# Shaping an antibody interface against YciH

The target is the stress response translation initiation inhibitor YciH from Gammaproteobacteria: MVRLHRETKGRGGKAVTLIRGLPLQGDELKSLAKALKQKCGVGGAVKDDAVEIQGDQRELLKAELEKRGFTVKIAGG

The starting antibody Fv, numbered sequentially along each chain: VH: EVQLVQSGAEVKKPGASVKVSCKASGYTFTKYYIYWVRQAPGQGLEWIGEIFPSIGLTNFNEKFKSRATLTVDTSTSTAYLELSSLRSEDTAVYYCARASRFAYWGQGTLVTVSS VL: DIQMTQSPSSLSASVGDRVTITCKASQNVGIFLAWFQQKPGKAPKGLIYSTSKLQSGVPSRFSGSGSGTDFTLTISSLQPEDFATYYCQQLFTNPYTFGQGTKVEIK

Modelled complex:
């Protein structure tokens, strides 16, 4: 289960979208993160077991990840 | 139930353009990518590109990027593929599909390009 | 572009046979591999996504396996309705390329 969270804390009020629960590690995770950043046209980072994408990208990222075969839930509001 | 219903067959001359429609029903149109695939007679499948309807974001196979246009009309839940500068090798059945695990495909639209 | 090569290009089999189709990617595509079935005059039908996950309504005789560059679709006991052409597709990177197809014919 992949989960998408919107978060603003510690970023001067600017939103990020956190992607958690990806069943990927190493190069596969980094490659997916690069593709997602390019699709959204923004920056981001890979931290531990999560991918961060700048902005509130939850709807686009849900569609993108589901296209790749993941089950995705938008968590929180 | 989810349905994708495409416009009817087209016959075109080389150099013309064609616009194929794909009307979606049974789901929230703006939440899923629509992608387009074609199949020339007796040939395999070729991915053309995709569109995310809520924001109009497109991605193309570079082979088609200069001649293909993908659009949507969210008020009618309809996606469109327009292919310009047609050649005989563009003769194919054109399919739309909802990209969420590809469970739903349109019935196909035959486009014939002949002199 | 990532090339997807299926083997065999065609095969003949009988009802009840175990059928195995392979798909090789020219580059690592992780788990982002789907399988489709297509009958003459019909749109493709999704069978498998994410290498091994069955689409809703697909019979359990279909299974997928593999990772990286080597993938397999297996039909454990071929049924009359399974005579069709099968395609793999990688969903890792643009363009999302298909294999050339494997035609499964009645023996």
């Amino acid at each position: 289960m992949v989960r998408l969270h919107r978060e603003t804390k510690g970023r001067g009020g600017k939103a990020v979208t956190l992607i958690r629960g990806l069943p990927l590690q190493g190069d596969e995770l980094k490659s997916l993160a690069k593709a997602l950043k390019q699709k959204c046209g923004v920056g981001g980072a890979v931290k531990d077991d999560a991918v961060e994408i700048q902005g509130d990208q939850r709807e686009l990222l849900k569609a993108e990840l589901e296209k790749r075969g993941f089950t995705v839930k938008i968590a929180g509001g | 139930e989810v349905q994708l219903v495409q416009s009817g067959a087209e016959v075109k001359k080389p150099g013309a353009s064609v616009k194929v429609s794909c009307k979606a029903s049974g789901y929230t149109f703006t939440k899923y990518y629509i992608y387009w695939v074609r199949q020339a007679p007796g040939q395999g499948l070729e991915w053309i590109g995709e569109i995310f309807p809520s924001i109009g974001l497109t991605n193309f196979n570079e082979k088609f990027k200069s001649r293909a246009t993908l659009t949507v009309d969210t008020s009618t839940s309809t996606a469109y593929l327009e292919l310009s500068s047609l050649r005989s090798e563009d003769t194919a059945v054109y399919y739309c599909a909802r990209a969420s695990r590809f469970a739903y495909w349109g019935q196909g639209t035959l486009v014939t390009v002949s002199s | 572009d990532i090339q997807m090569t299926q083997s065999p290009s065609s095969l003949s089999a009988s009802v009840g046979d175990r059928v195995t189709i392979t798909c090789k990617a020219s580059q690592n595509v992780g788990i982002f591999l789907a399988w489709f079935q297509q009958k003459p005059g019909k749109a493709p039908k999704g069978l498998i996504y994410s290498t091994s996950k069955l689409q809703s309504g697909v019979p359990s005789r279909f299974s997928g396996s593999g990772s990286g560059t080597d993938f397999t679709l297996t039909i454990s006991s071929l049924q009359p309705e399974d005579f069709a052409t099968y395609y793999c597709q990688q969903l890792f990177t643009n363009p999302y390329t298909f294999g050339q197809g494997t035609k499964v014919e009645i023996k």

All structures and effects on binding described here are computed predictions, not measurements.

## CDR-L3 and the heavy-chain aromatics

The first trial, VL F92L, leaves the antibody a stronger predicted binder. In CDR-L3, F92 only grazes target S31 and R68, whereas leucine packs against S31 and hydrogen-bonds through its backbone to R68. Nearby, VL I31 and F32 gain packing on target L24 and L32, respectively. The smaller side chain probably lets the loop settle better. This variant becomes the reference, the best design so far, on which further changes are made.

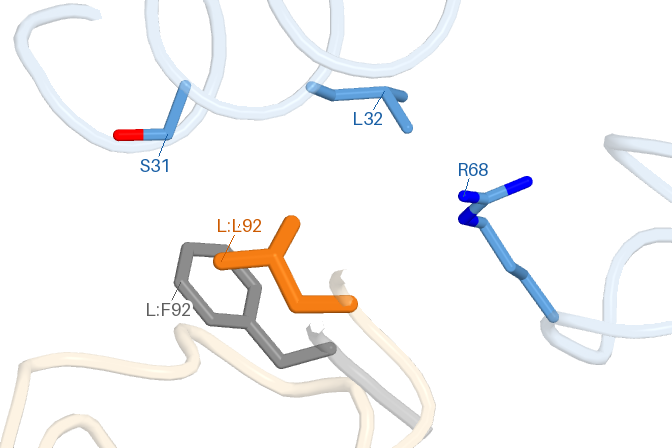
VL F92L beside target S31, L32 and R68, with the old side chain gray, the new one orange and target residues blue. Throughout, dashed lines are the polar contacts of just the one model drawn; some don't hold up in repeat predictions, and the text doesn't count them.

With VH Y33R + F52Y, the antibody is predicted to bind far less strongly. In the reference, Y33 in CDR-H1 and F52 in CDR-H2 both cover target L60 and A63 on a helix, and Y33 hydrogen-bonds to target E64. The variant cannot be placed reliably, so its contacts are unknown. Added charge and polarity may suit this greasy patch poorly, but neither change can be singled out. Both are dropped.

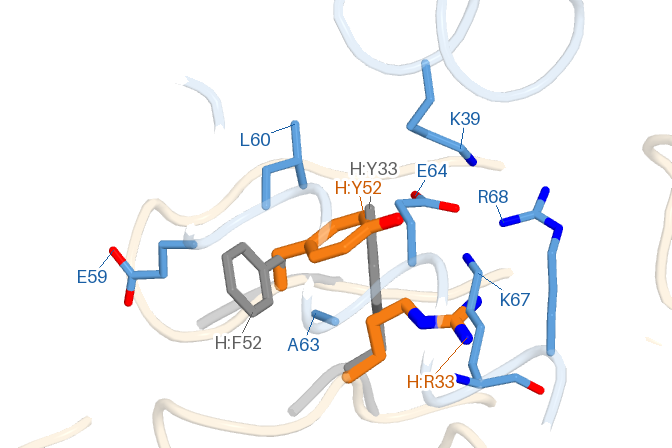
VH Y33R + F52Y laid onto the earlier design's pose, near target L60, A63, E64 and K67.

The VL L92Y variant engages the modelled target less strongly than the reference does. Tyrosine keeps leucine's contacts and adds a hydrogen bond to target S31, but VL F32 loses target L24 and VL Y96 loses its hydrogen bond to target R68. As with phenylalanine, a ring here seems to unsettle its neighbours. L92 stays.

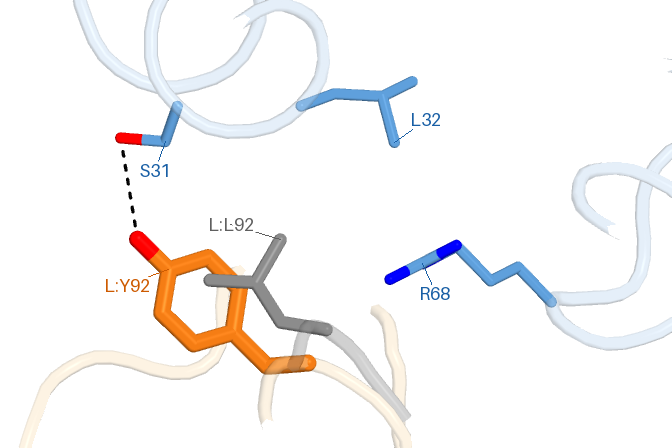
VL L92Y beside target S31, L32 and R68.

## The CDR-L1 edge

Carrying VL G30T, the antibody is about unchanged in predicted binding. Threonine packs against target E28, which glycine only brushes. This peripheral contact apparently adds little, and G30 is retained.

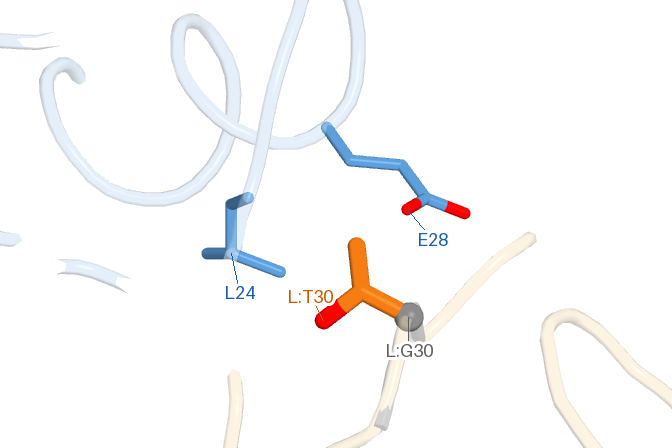
VL G30T near target L24 and E28.

## Around target K39 and K67

VH L57K + VL Y96D may make the antibody more potent than the reference, according to the prediction. In CDR-H2, K57 preserves leucine's packing on target L60 and adds a hydrogen bond to the backbone of target K39. In CDR-L3, D96 trades tyrosine's packing on target K67 and hydrogen bonds to K67 and R68 for a salt bridge with K67. A carboxylate is a natural partner for that lysine, although the paired trial cannot apportion credit. Both changes enter the reference.

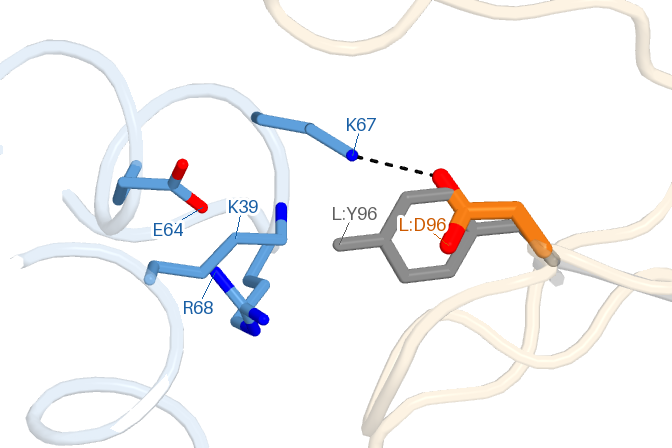
VL Y96D among target K39, E64, K67 and R68.

## CDR-H3 and the light chain around target G69

VH R101L + VL L92S renders the modelled antibody less sticky toward YciH. R101 in CDR-H3 packs on target G69 and hydrogen-bonds to its backbone and to T71 on the adjoining strand, while leucine only skims E66 and G69. VL S92 keeps the backbone bond to target R68 but loses the packing on S31. Either loss could matter, and neither change is kept.

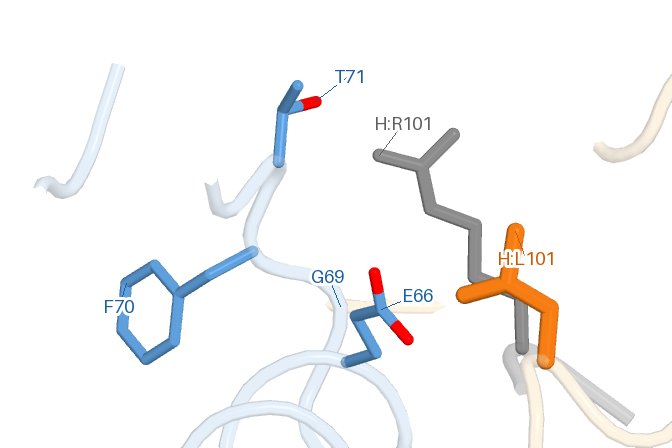
VH R101L near target E66, G69, F70 and T71.

VH R101I leaves a predicted binder about as good as the reference. Isoleucine also gives up the hydrogen bonds, making only glancing contact with target E66, K67 and G69. Arginine's bonds therefore look dispensable, perhaps because water can replace them. This casts suspicion on VL L92S in the preceding trial, though leucine and isoleucine need not behave alike. R101 remains.

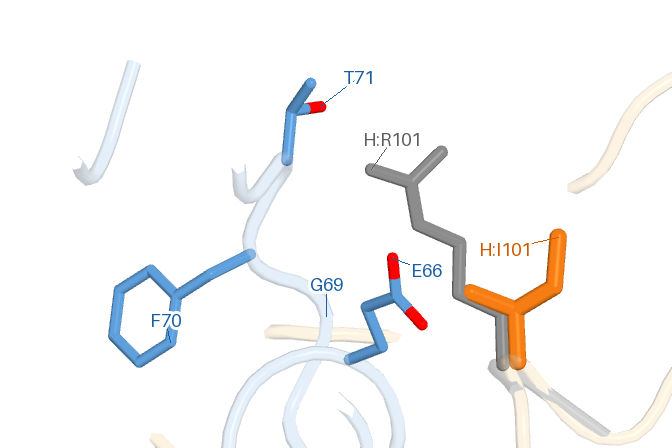
VH R101I near target E66, G69, F70 and T71.

Given VH R101V + VL I31M, the antibody is expected to bind about as strongly as the reference. Valine is as loosely engaged as isoleucine was at VH 101. In CDR-L1, M31 keeps the packing on target L24 and extends to F70. Both positions seem tolerant, unless their effects cancel, and the reference stands.

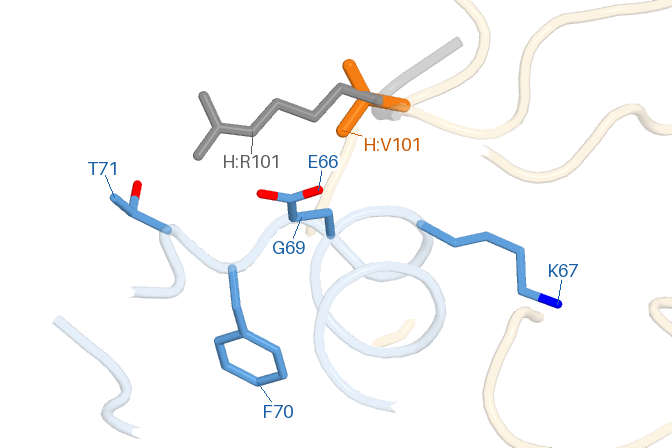
VH R101V near target E66, K67, G69, F70 and T71.

The VL F32Y variant engages the target less strongly in the prediction. F32 in CDR-L1 rests against target L24, L32, R68 and F70, and tyrosine retains only R68 and F70. Some heavy-chain contacts also go, including VH K57 on target L60. The hydroxyl may be awkward beside the leucines, at least in this background, so F32 stays.

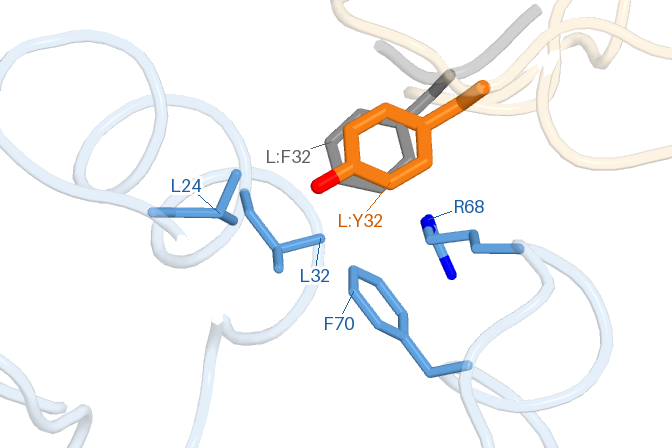
VL F32Y among target L24, L32, R68 and F70.

## CDR-H2 beside target E59

Carrying VH S54K, the antibody is essentially unchanged in computed binding. Serine's hydrogen bond to target E59 gives way to packing and a salt bridge with the same residue. A charge pair may earn little if it barely repays the cost of shedding water and ordering a lysine. The change is not adopted.

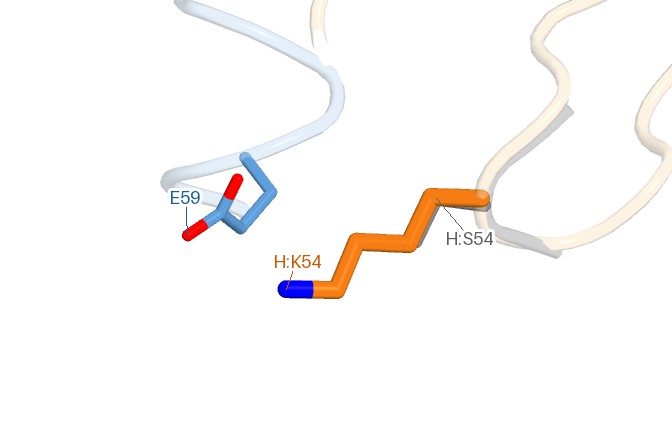
VH S54K beside target E59.

## CDR-L3 against target K67 and R68

VL L91F + D96Y is predicted to make the antibody less potent than the reference. F91 packs on target R68 but lacks L91's backbone hydrogen bond to it. Y96 packs on target K67 and hydrogen-bonds to K39, K67 and R68, at the expense of the salt bridge. These added contacts evidently do not compensate for the losses, though the changes cannot be separated. Both are discarded.

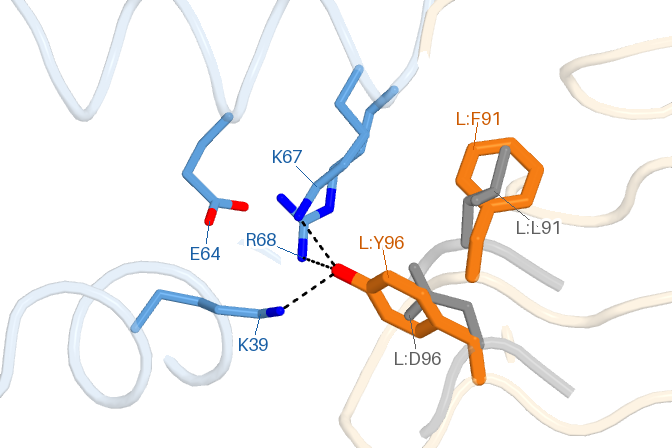
VL L91F + D96Y among target K39, E64, K67 and R68.

VL L91F + L92S renders the antibody less sticky in the model. F91 again loses the backbone bond to target R68, now packing on K67 and R68, while S92 gives up target S31. VH R101 also loses its hydrogen bonds to target G69 and T71. Each change has now appeared in two unfavorable pairs, which suggests that leucine suits both positions, although neither change is tested alone. The leucines stay.

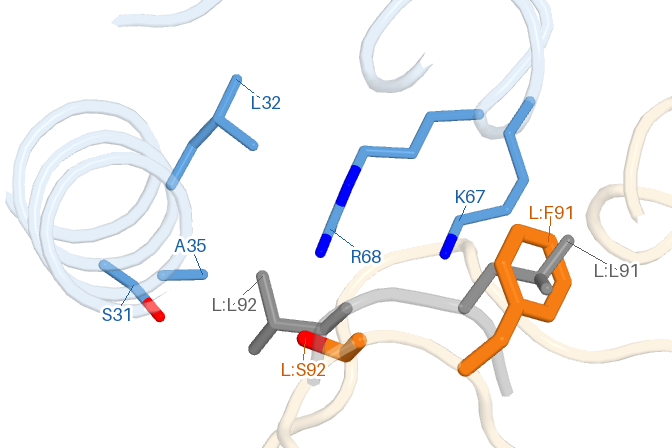
VL L91F + L92S near target S31, L32, A35, K67 and R68.

## The heavy chain along the E59–R68 helix

VH S54L + K57L leaves the antibody an about equally good predicted binder. L54 packs on target E59 instead of hydrogen-bonding to it. L57 still covers target L60 but loses the bond to the K39 backbone. Unless L54 masks a loss, lysine at VH 57 is unnecessary, hinting that VL Y96D supplied more of their earlier joint gain. The reference keeps S54 and K57.

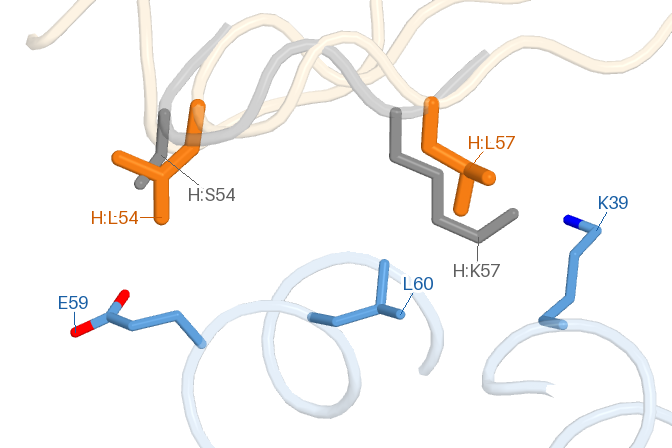
VH S54L + K57L near target K39, E59 and L60.

With VH Y33L + S100G, the antibody is predicted to bind more strongly. L33 gives up tyrosine's contact with target L60 and hydrogen bond to E64, keeps the packing on A63 and E64, and picks up K67. G100 in CDR-H3, like serine, only grazes target E66 and K67. Elsewhere, VH K57 gains packing on target C40, VH N59 replaces it in bonding to the K39 backbone, and VH R101 forms a backbone bond with target E66. A compact side chain, a more flexible loop or both may allow a better fit. The pair joins the reference.

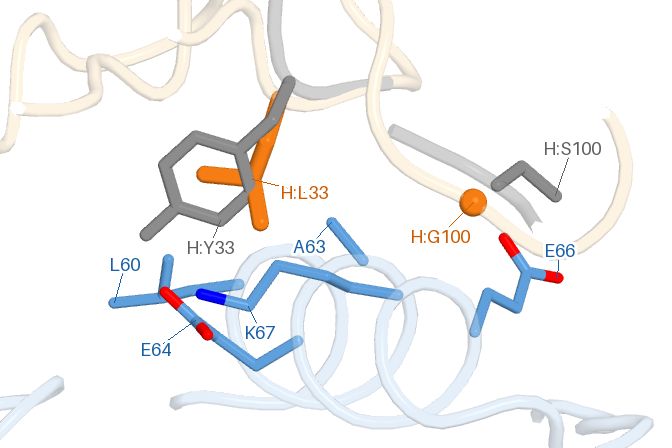
VH Y33L + S100G along target L60, A63, E64, E66 and K67.

## The loop at target G69 and F70

The VH R101I + VL F32Y variant is predicted to engage the target about as strongly as the reference does. I101 packs on target G69 but loses the bonds to E66 and T71. Y32 again loses target L24 and L32, while VH E50 and VL N94 gain packing on target K39. The contacts do not clearly explain why tyrosine is tolerated here, but its cost apparently depends on the surrounding residues. Neither change is kept.

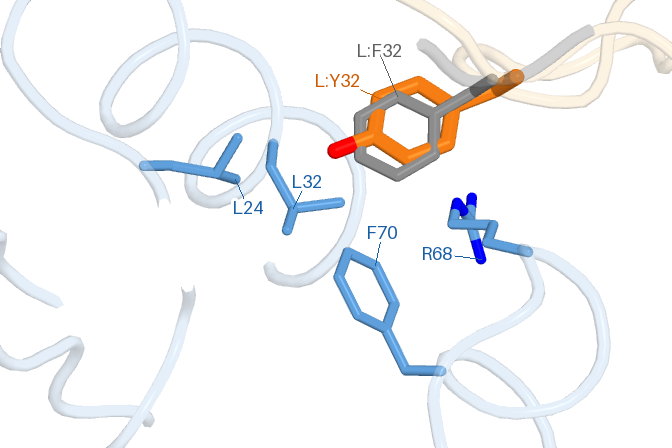
VL F32Y among target L24, L32, R68 and F70.

## What YciH wants from a binder

The best design carries VH Y33L + L57K + S100G and VL F92L + Y96D. It has a confidently modelled interface and is predicted to bind far better than the starting antibody.

Its sequence is: VH: EVQLVQSGAEVKKPGASVKVSCKASGYTFTKYLIYWVRQAPGQGLEWIGEIFPSIGKTNFNEKFKSRATLTVDTSTSTAYLELSSLRSEDTAVYYCARAGRFAYWGQGTLVTVSS VL: DIQMTQSPSSLSASVGDRVTITCKASQNVGIFLAWFQQKPGKAPKGLIYSTSKLQSGVPSRFSGSGSGTDFTLTISSLQPEDFATYYCQQLLTNPDTFGQGTKVEIK

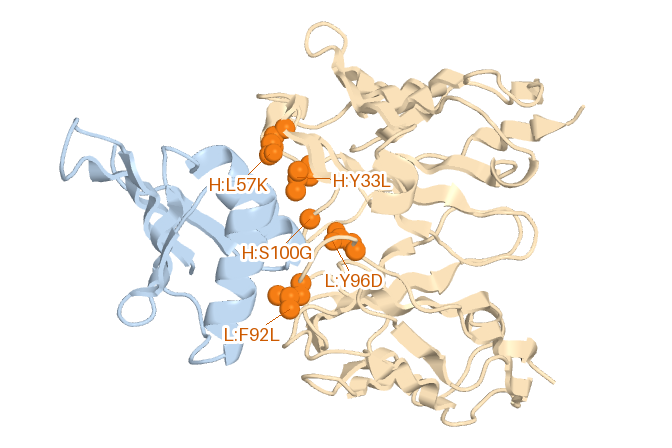
The final complex, with the target pale blue, the antibody pale orange and side chains that differ from the start as orange spheres.

The predictions favor acidic partners for the target's lysines: VH E50 pairs with K39 and K67, and VL D96 with K67. They also favor hydrophobic cover for the helix bearing target L60 and A63, supplied by VH F52 and L33. On the light chain, the preferred arrangement has leucines at VL 91 and 92, whose backbones hydrogen-bond to target R68, and phenylalanine at VL 32 against target L24, L32 and F70.

VH 54, 57 and 101 and VL 30 and 31 appear more permissive, with extra contacts bringing little predicted benefit. The predictions argue against aromatic rings at VL 92, the tested pairs containing VL L91F or L92S, and above all VH Y33R + F52Y. Tyrosine at VL 32 is at best neutral. Overall, they favor side chains that fit without disturbing their neighbours over those that simply add contacts.